# Nanobody design against a DUF2007 domain-containing protein from Bacteroidia

Target sequence: MTNHEDLILLFTGSEINANILKEILNDNQIGCLVKNEMRSGLTAGFGGGYPEAEASLYVTNEHFERAKVLLDEFLKSFDSE

Starting nanobody, numbered sequentially: QVQLVESGGGLVQAGGSLRLSCAASGRTLRNYAVGWFRQAQGKEREFVATIGSRNDATYYTNSVKGRFTISRDDATNTVYLQMNSLKPEDTAIYYCAAITRTRGSGSYRYDLEYYWGQGTQVTVSS

Backbone model:
């Protein structure tokens, strides 16, 4: 049985942010998969900023709603109102 | 713009304690979430602890729970990391960051802006 769970994209952002969220989810017994991607591998000739690692974080369908609540709470802690 | 200076690092024996300070100037930290991060030699920078803006909610990475405490003192515009029961694996350069959420685009893309300090070295000998 290799395909019984659907993985749903929860978060895309920097690798640092994905790793913070991963720790929060694991602390709440929610398993997740983080995929790290090279976001800006072609810098020749255009200049600009440094390459940034980008990450996508996935959770199972059964955990998605609970994980979404935790994500929303996490992001609210960074609001600068 | 906010400017951060870490202090309080040093050499300590395993089992010991250190208190790191992150003093801010330019802007009050009250409107920012503040985090501590660390980078050991040859490793990626990793999350240690954060304290939320205004509500002081805290989050810790699993390896430091029960040993480290983040706190905020708005009167001195300073955030602290009390580190107890230190272990050799806690050895790293510790950075504080003031963190704010920028308005993200897309339904699942979230952007955070970080204003980093220059770091303070913590070395835990066995």
């Amino acid at each position: 049985m290799t395909n019984h769970e659907d993985l749903i994209l929860l978060f895309t952002g920097s690798e640092i942010n994905a790793n913070i969220l991963k720790e929060i989810l694991n602390d709440n017994q929610i398993g997740c998969l983080v995929k790290n991607e090279m976001r800006s591998g072609l810098t020749a000739g255009f200049g600009g900023g440094y390459p940034e690692a980008e990450a996508s974080l996935y959770v199972t369908n059964e955990h998605f709603e609970r994980a979404k609540v935790l994500l929303d709470e996490f992001l609210k802690s960074f609001d600068s109102e | 713009q906010v400017q951060l200076v870490e202090s309080g690092g040093g050499l300590v024996q395993a089992g010991g304690s250190l208190r790191l300070s992150c003093a801010a100037s330019g802007r009050t930290l009250r409107n920012y979430a503040v985090g501590w991060f660390r980078q050991a030699q040859g490793k990626e920078r990793e999350f240690v602890a954060t304290i939320g803006s205004r509500n002081d909610a805290t989050y810790y990475t699993n390896s430091v729970k029960g040993r480290f405490t983040i706190s905020r003192d708005d009167a001195t515009n300073t955030v602290y990391l009390q580190m107890n029961s230190l272990k050799p694996e806690d050895t790293a350069i510790y950075y504080c960051a003031a963190i704010t959420r920028t308005r993200g685009s897309g339904s699942y893309r979230y952007d955070l802006e970080y204003y980093w300090g220059q770091g303070t070295q913590v070395t835990v000998s066995s």

All structures and binding changes here are computed predictions, not experimental observations.

## CDR3 position 112

The first mutant carries L112F in the binder's CDR3. The starting design has no reliable pose, so the leucine's contacts are unknown. If L112F goes ahead, the starting design is predicted to be outperformed, and the change is kept. The phenylalanine rests against the target's F11, N17 and F78, probably anchoring the loop through aromatic packing.

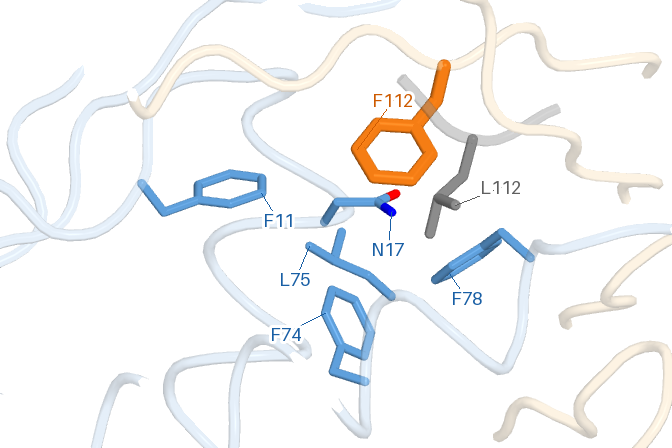
L112F near target F11, N17 and F78, with the old side chain in gray, the new one in orange and target residues in blue. Dashes in these pictures mark polar contacts in a single prediction; the discussion ignores those that don't recur across predictions.

F112D replaces that ring, which touches target F11, N17 and F78, with aspartate. The change plainly disfavors predicted binding, so F112 stays. The mutant has no dependable pose, and a small charged group likely suits this largely nonpolar site poorly.

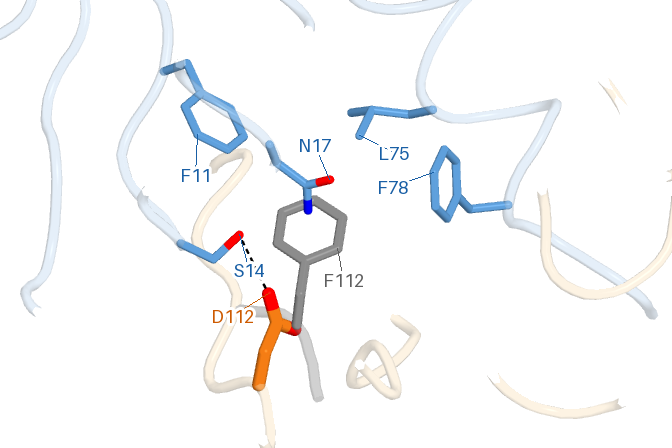
F112D with target F11, N17 and F78.

## CDR1 and CDR2 near target S77

G52K puts lysine at a CDR2 position that only grazes the target's S77. Due to G52K, the modelled interaction is undermined, and glycine remains. The binder's placement again becomes uncertain, perhaps because a long side chain has no room here.

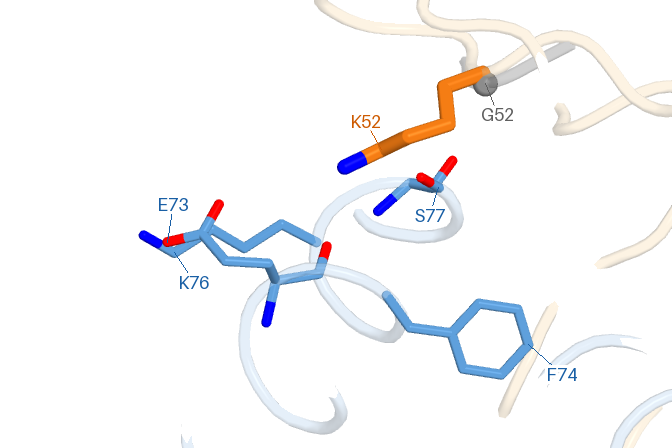
G52K laid onto the earlier design's pose, beside target E73, F74, K76 and S77.

A33G removes a CDR1 methyl group that lies against the target's F78. The predicted outcome for engagement of the target is an improvement, making this the best design so far. G33 forms a backbone hydrogen bond with target S77. Binder T100 and R101 gain hydrogen bonds to the F78 backbone, while binder R54 leaves target S80. Losing the methyl probably lets the two main chains draw closer.

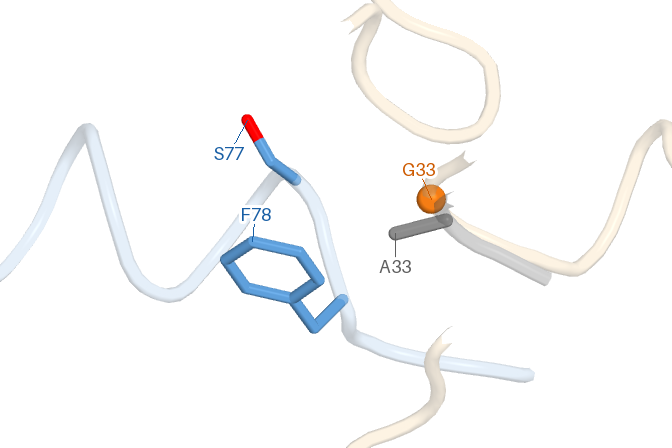
A33G with target S77 and F78.

## CDR3 and neighboring loop positions

The next mutant combines Y32R in CDR1 with R101I in CDR3. Y32 brushes the target's S77, while R101 packs against L75 and F78, bonds to the F78 backbone and forms a salt bridge with D79. If the pair goes ahead, the best design so far is expected to remain much the better binder, so neither change is kept. R32 finds no lasting partner, and I101 retains only the packing. The target backbone bonds of binder G33 and T100 also disappear, despite new contacts from binder Y59 and N62. The lost polar links may explain the drop, but the two changes cannot be separated.

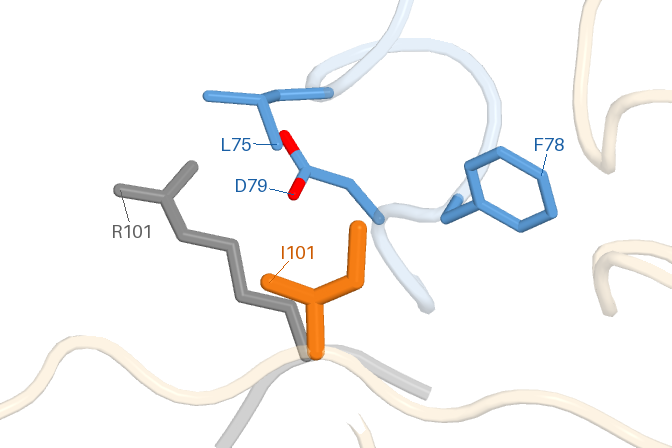
R101I with target L75, F78 and D79.

T102L alters a CDR3 residue with no persistent target contact. It has an essentially neutral influence on predicted binding and is not adopted. Leucine makes no lasting contact either, so its nonpolar surface presumably goes unused.

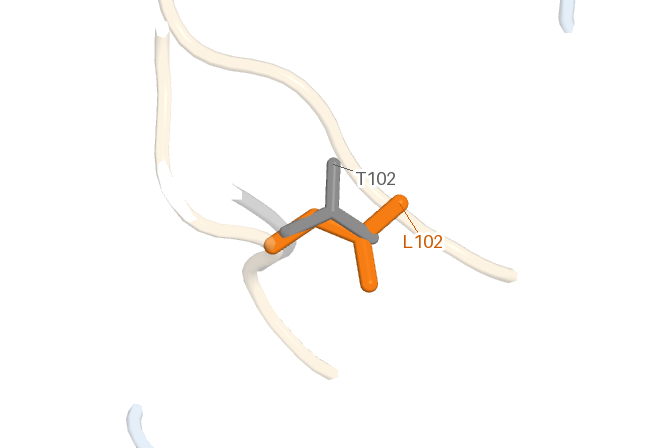
T102L, with no target residue close enough to draw.

Y114W enlarges a CDR3 tyrosine that hydrogen-bonds to the target's S14 and N17 and packs against S14, I16 and E52. Due to Y114W, the computed interaction weakens, and tyrosine stays. Tryptophan keeps a bond to N17 and reaches I20 but gives up the other partners. Binder G33 and T100 lose their bonds to the target backbone too, suggesting that the larger ring shifts the whole binder.

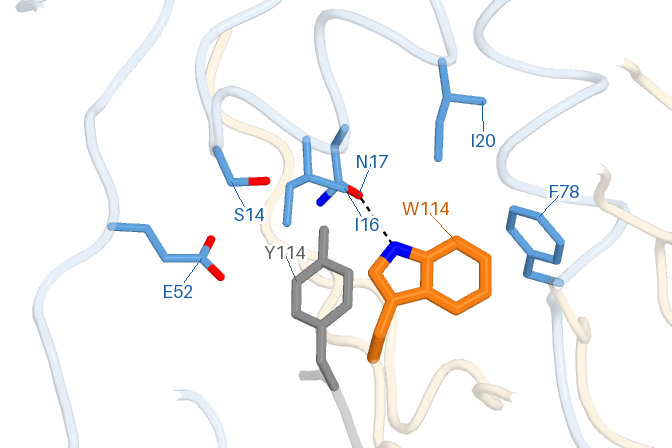
Y114W with target S14, I16, N17, I20 and E52.

## Loops facing the target's C-terminal end

G52P and S53T come together in CDR2. G52 lightly touches the target's S77, while S53 hydrogen-bonds to the backbone of K76, S77 and D79. The predicted outcome is a large loss, and both are discarded. P52 packs against S77, but T53 only skims S77 and D79, without the hydrogen bonds. Proline's rigidity or threonine's branching could disturb the loop's fit, though this mutant cannot tell which.

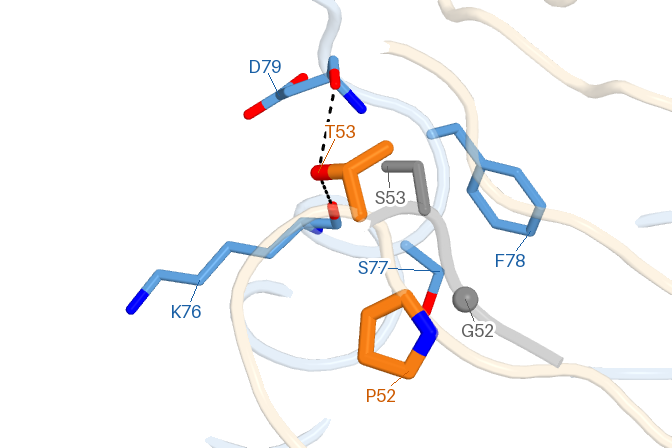
G52P and S53T with target K76, S77, F78 and D79.

S53R changes only the serine that bonds to the backbone of target K76, S77 and D79. If it goes ahead, the best design so far is predicted to remain the better binder, so serine is retained. Arginine still bonds to all three and packs against D79. However, binder G33 loses its bond to S77, and binder R101 and Y108 lose packing on target F78 and F64. The extra bulk seems to be accommodated at a cost elsewhere.

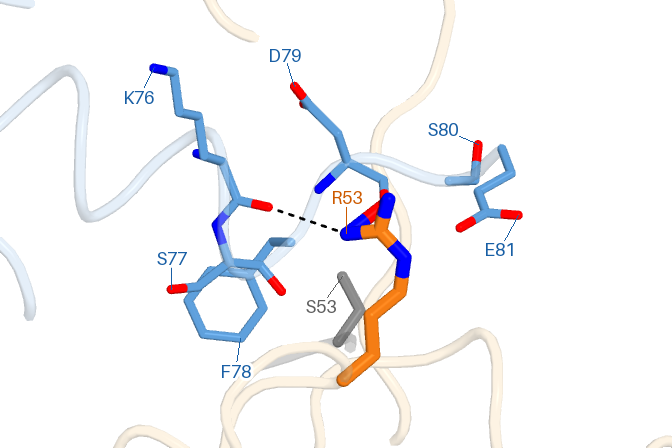
S53R with target K76, S77 and D79.

Another mutant pairs A57I in CDR2 with T100K in CDR3. A57 makes glancing contact with the target's S77, and T100 bonds to the F78 backbone. Together the changes favor predicted binding, and both enter the best design so far. I57 packs against target E73, and binder Y59 gains contact with F74. K100 loses the hydrogen bond and only brushes F78 and S80. Fuller packing along the target helix may outweigh that loss, but neither change can be credited alone.

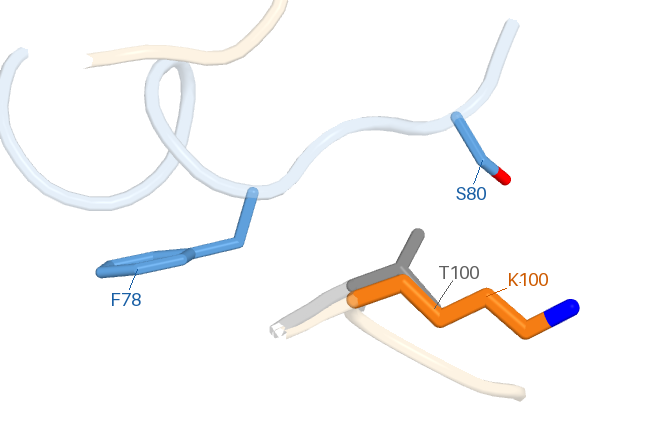
T100K with target F78 and S80.

## Around target F78 and the tail beyond it

F112Y adds a hydroxyl to the binder ring that now touches target F11, N17, L75 and F78. Due to F112Y, the modelled interaction is severely undermined, so phenylalanine stays. Tyrosine loses F11, and binder G33 loses its bond to S77. The site probably fits a plain ring too closely to accept a polar tip.

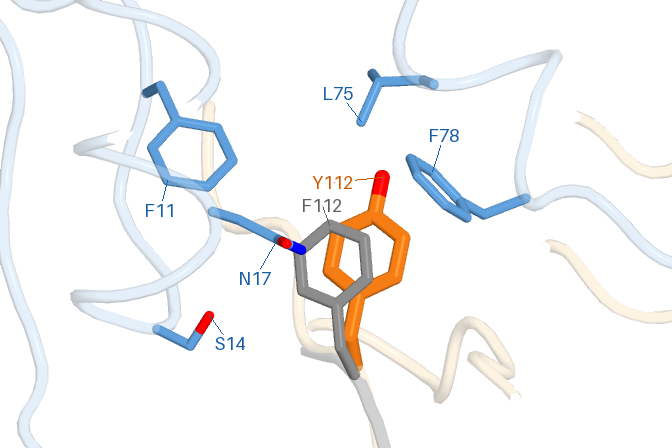
F112Y with target F11, N17, L75 and F78.

R101T shortens the binder arginine that packs against target F78, bonds to its backbone and pairs with D79. The computed outcome is a large loss, and R101 remains. Threonine bonds to the F78 backbone but loses the packing and salt bridge, while binder G33 and Y108 lose contact with S77 and F64. As the earlier isoleucine mutant also suggests, this position seems to need both reach and positive charge.

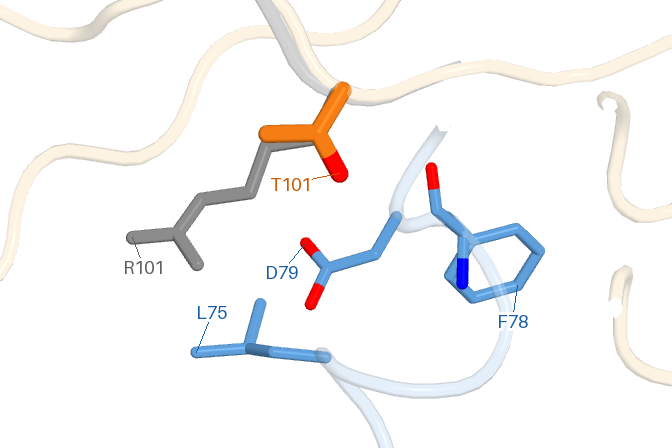
R101T with target L75, F78 and D79.

R54G removes a CDR2 side chain at a position that packs against the target's last residue, E81, and bonds to its backbone. If R54G goes ahead, the best design so far is expected to be roughly matched, and the change is not taken up. Glycine holds no stable contact, and binder Y114 leaves target E52. Contacts with a potentially mobile chain end may be worth little.

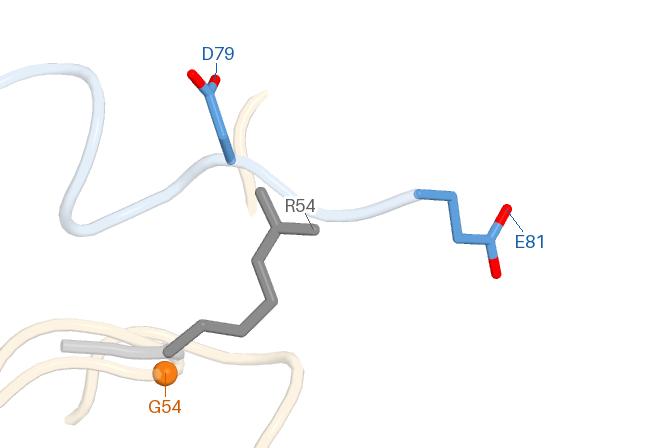
R54G with target D79 and E81.

G33N places asparagine where the binder's backbone bonds to that of target S77. It strongly disfavors predicted binding, so glycine stays. N33 hydrogen-bonds to S77 and packs against F78, but the backbone pairing is gone. Binder R101 loses its F78 backbone bond and D79 salt bridge, and I57 moves from target E73 to S77. Like alanine, asparagine probably holds the main chains apart.

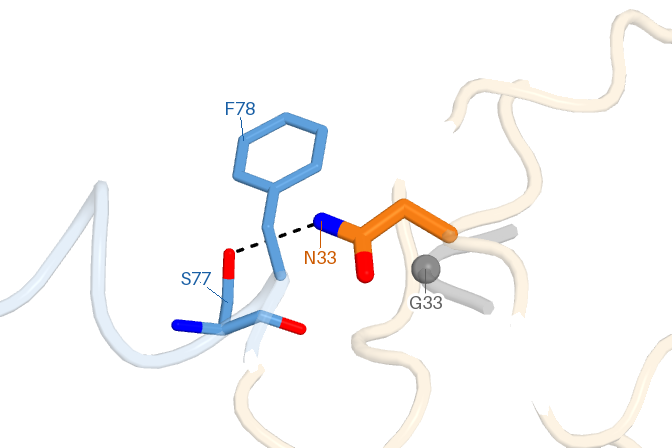
G33N with target S77 and F78.

## CDR2 position 59 and CDR3 positions 110 and 113

Y59F and Y110F each remove a hydroxyl from the binder. Y59 lies against the target's I24 and F74, while Y110 lies against F11, L71 and L75 and pairs with the T12 backbone. Due to these changes, the predicted interaction weakens, and both tyrosines are kept. The phenylalanines preserve all those contacts, leaving the cause unexplained and the responsible change unknown.

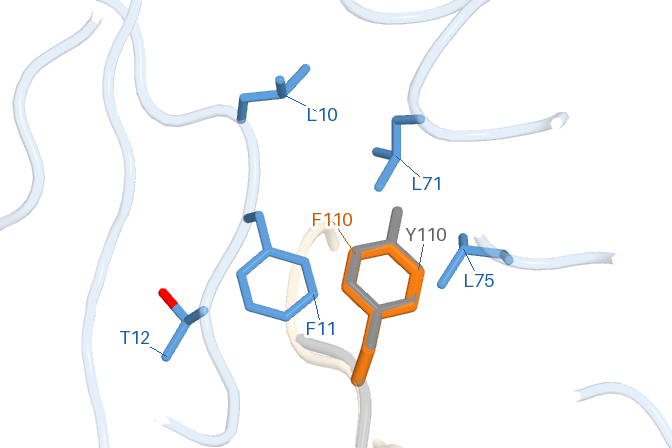
Y110F with target F11, T12, L71 and L75.

E113I replaces a CDR3 glutamate that has no regular target partner. The predicted outcome is a loss, and glutamate stays. Isoleucine finds no partner either, but the adjacent binder Y114 loses packing on target S14 and E52. The effect may be indirect, through the shape of the loop.

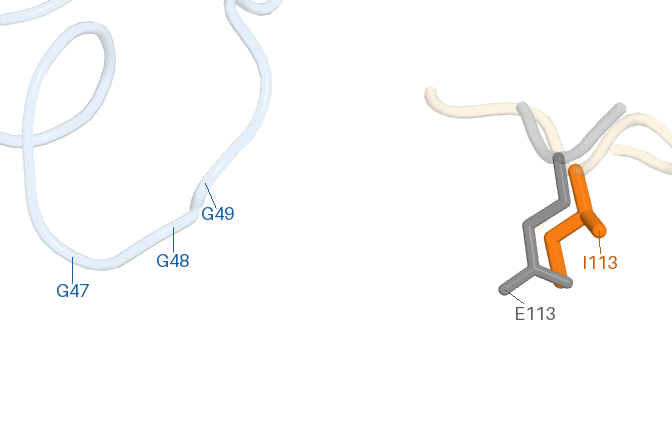
E113I with target G47, G48 and G49.

## Final design and the target's preferences

The best design overall carries A33G, A57I, T100K and L112F. It is predicted to bind far better than the start, with moderate confidence in the modelled interface.

Final sequence: QVQLVESGGGLVQAGGSLRLSCAASGRTLRNYGVGWFRQAQGKEREFVATIGSRNDITYYTNSVKGRFTISRDDATNTVYLQMNSLKPEDTAIYYCAAIKRTRGSGSYRYDFEYYWGQGTQVTVSS

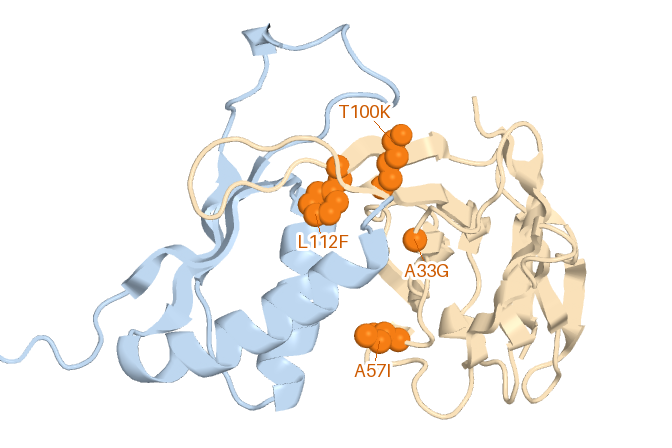
The final complex, with the target in pale blue, the binder in pale orange and side chains that differ from the start as orange spheres.

The predictions favor phenylalanine at binder position 112, among target F11, N17, L75 and F78. They also favor close backbone pairing with target S77 to D79, supported by glycine at 33 and 52, serine at 53, and arginine at 101 reaching D79. Tyrosine is preferred at 114, against target S14, I16 and N17. I57 and K100 are supported only as a pair, as is keeping Y59 and Y110.

In the model, binder Y108 and Y110 also pair with the target's T12 backbone, and framework residues F37, F47 and W116 cover target I16 and I20, although those particular contacts are not tested separately. Binder positions 54 and 102 tolerate the changes tried. The predictions argue against polar groups at 112, added bulk at 33, 52, 53 or 114, a shorter uncharged residue at 101, and isoleucine in place of E113.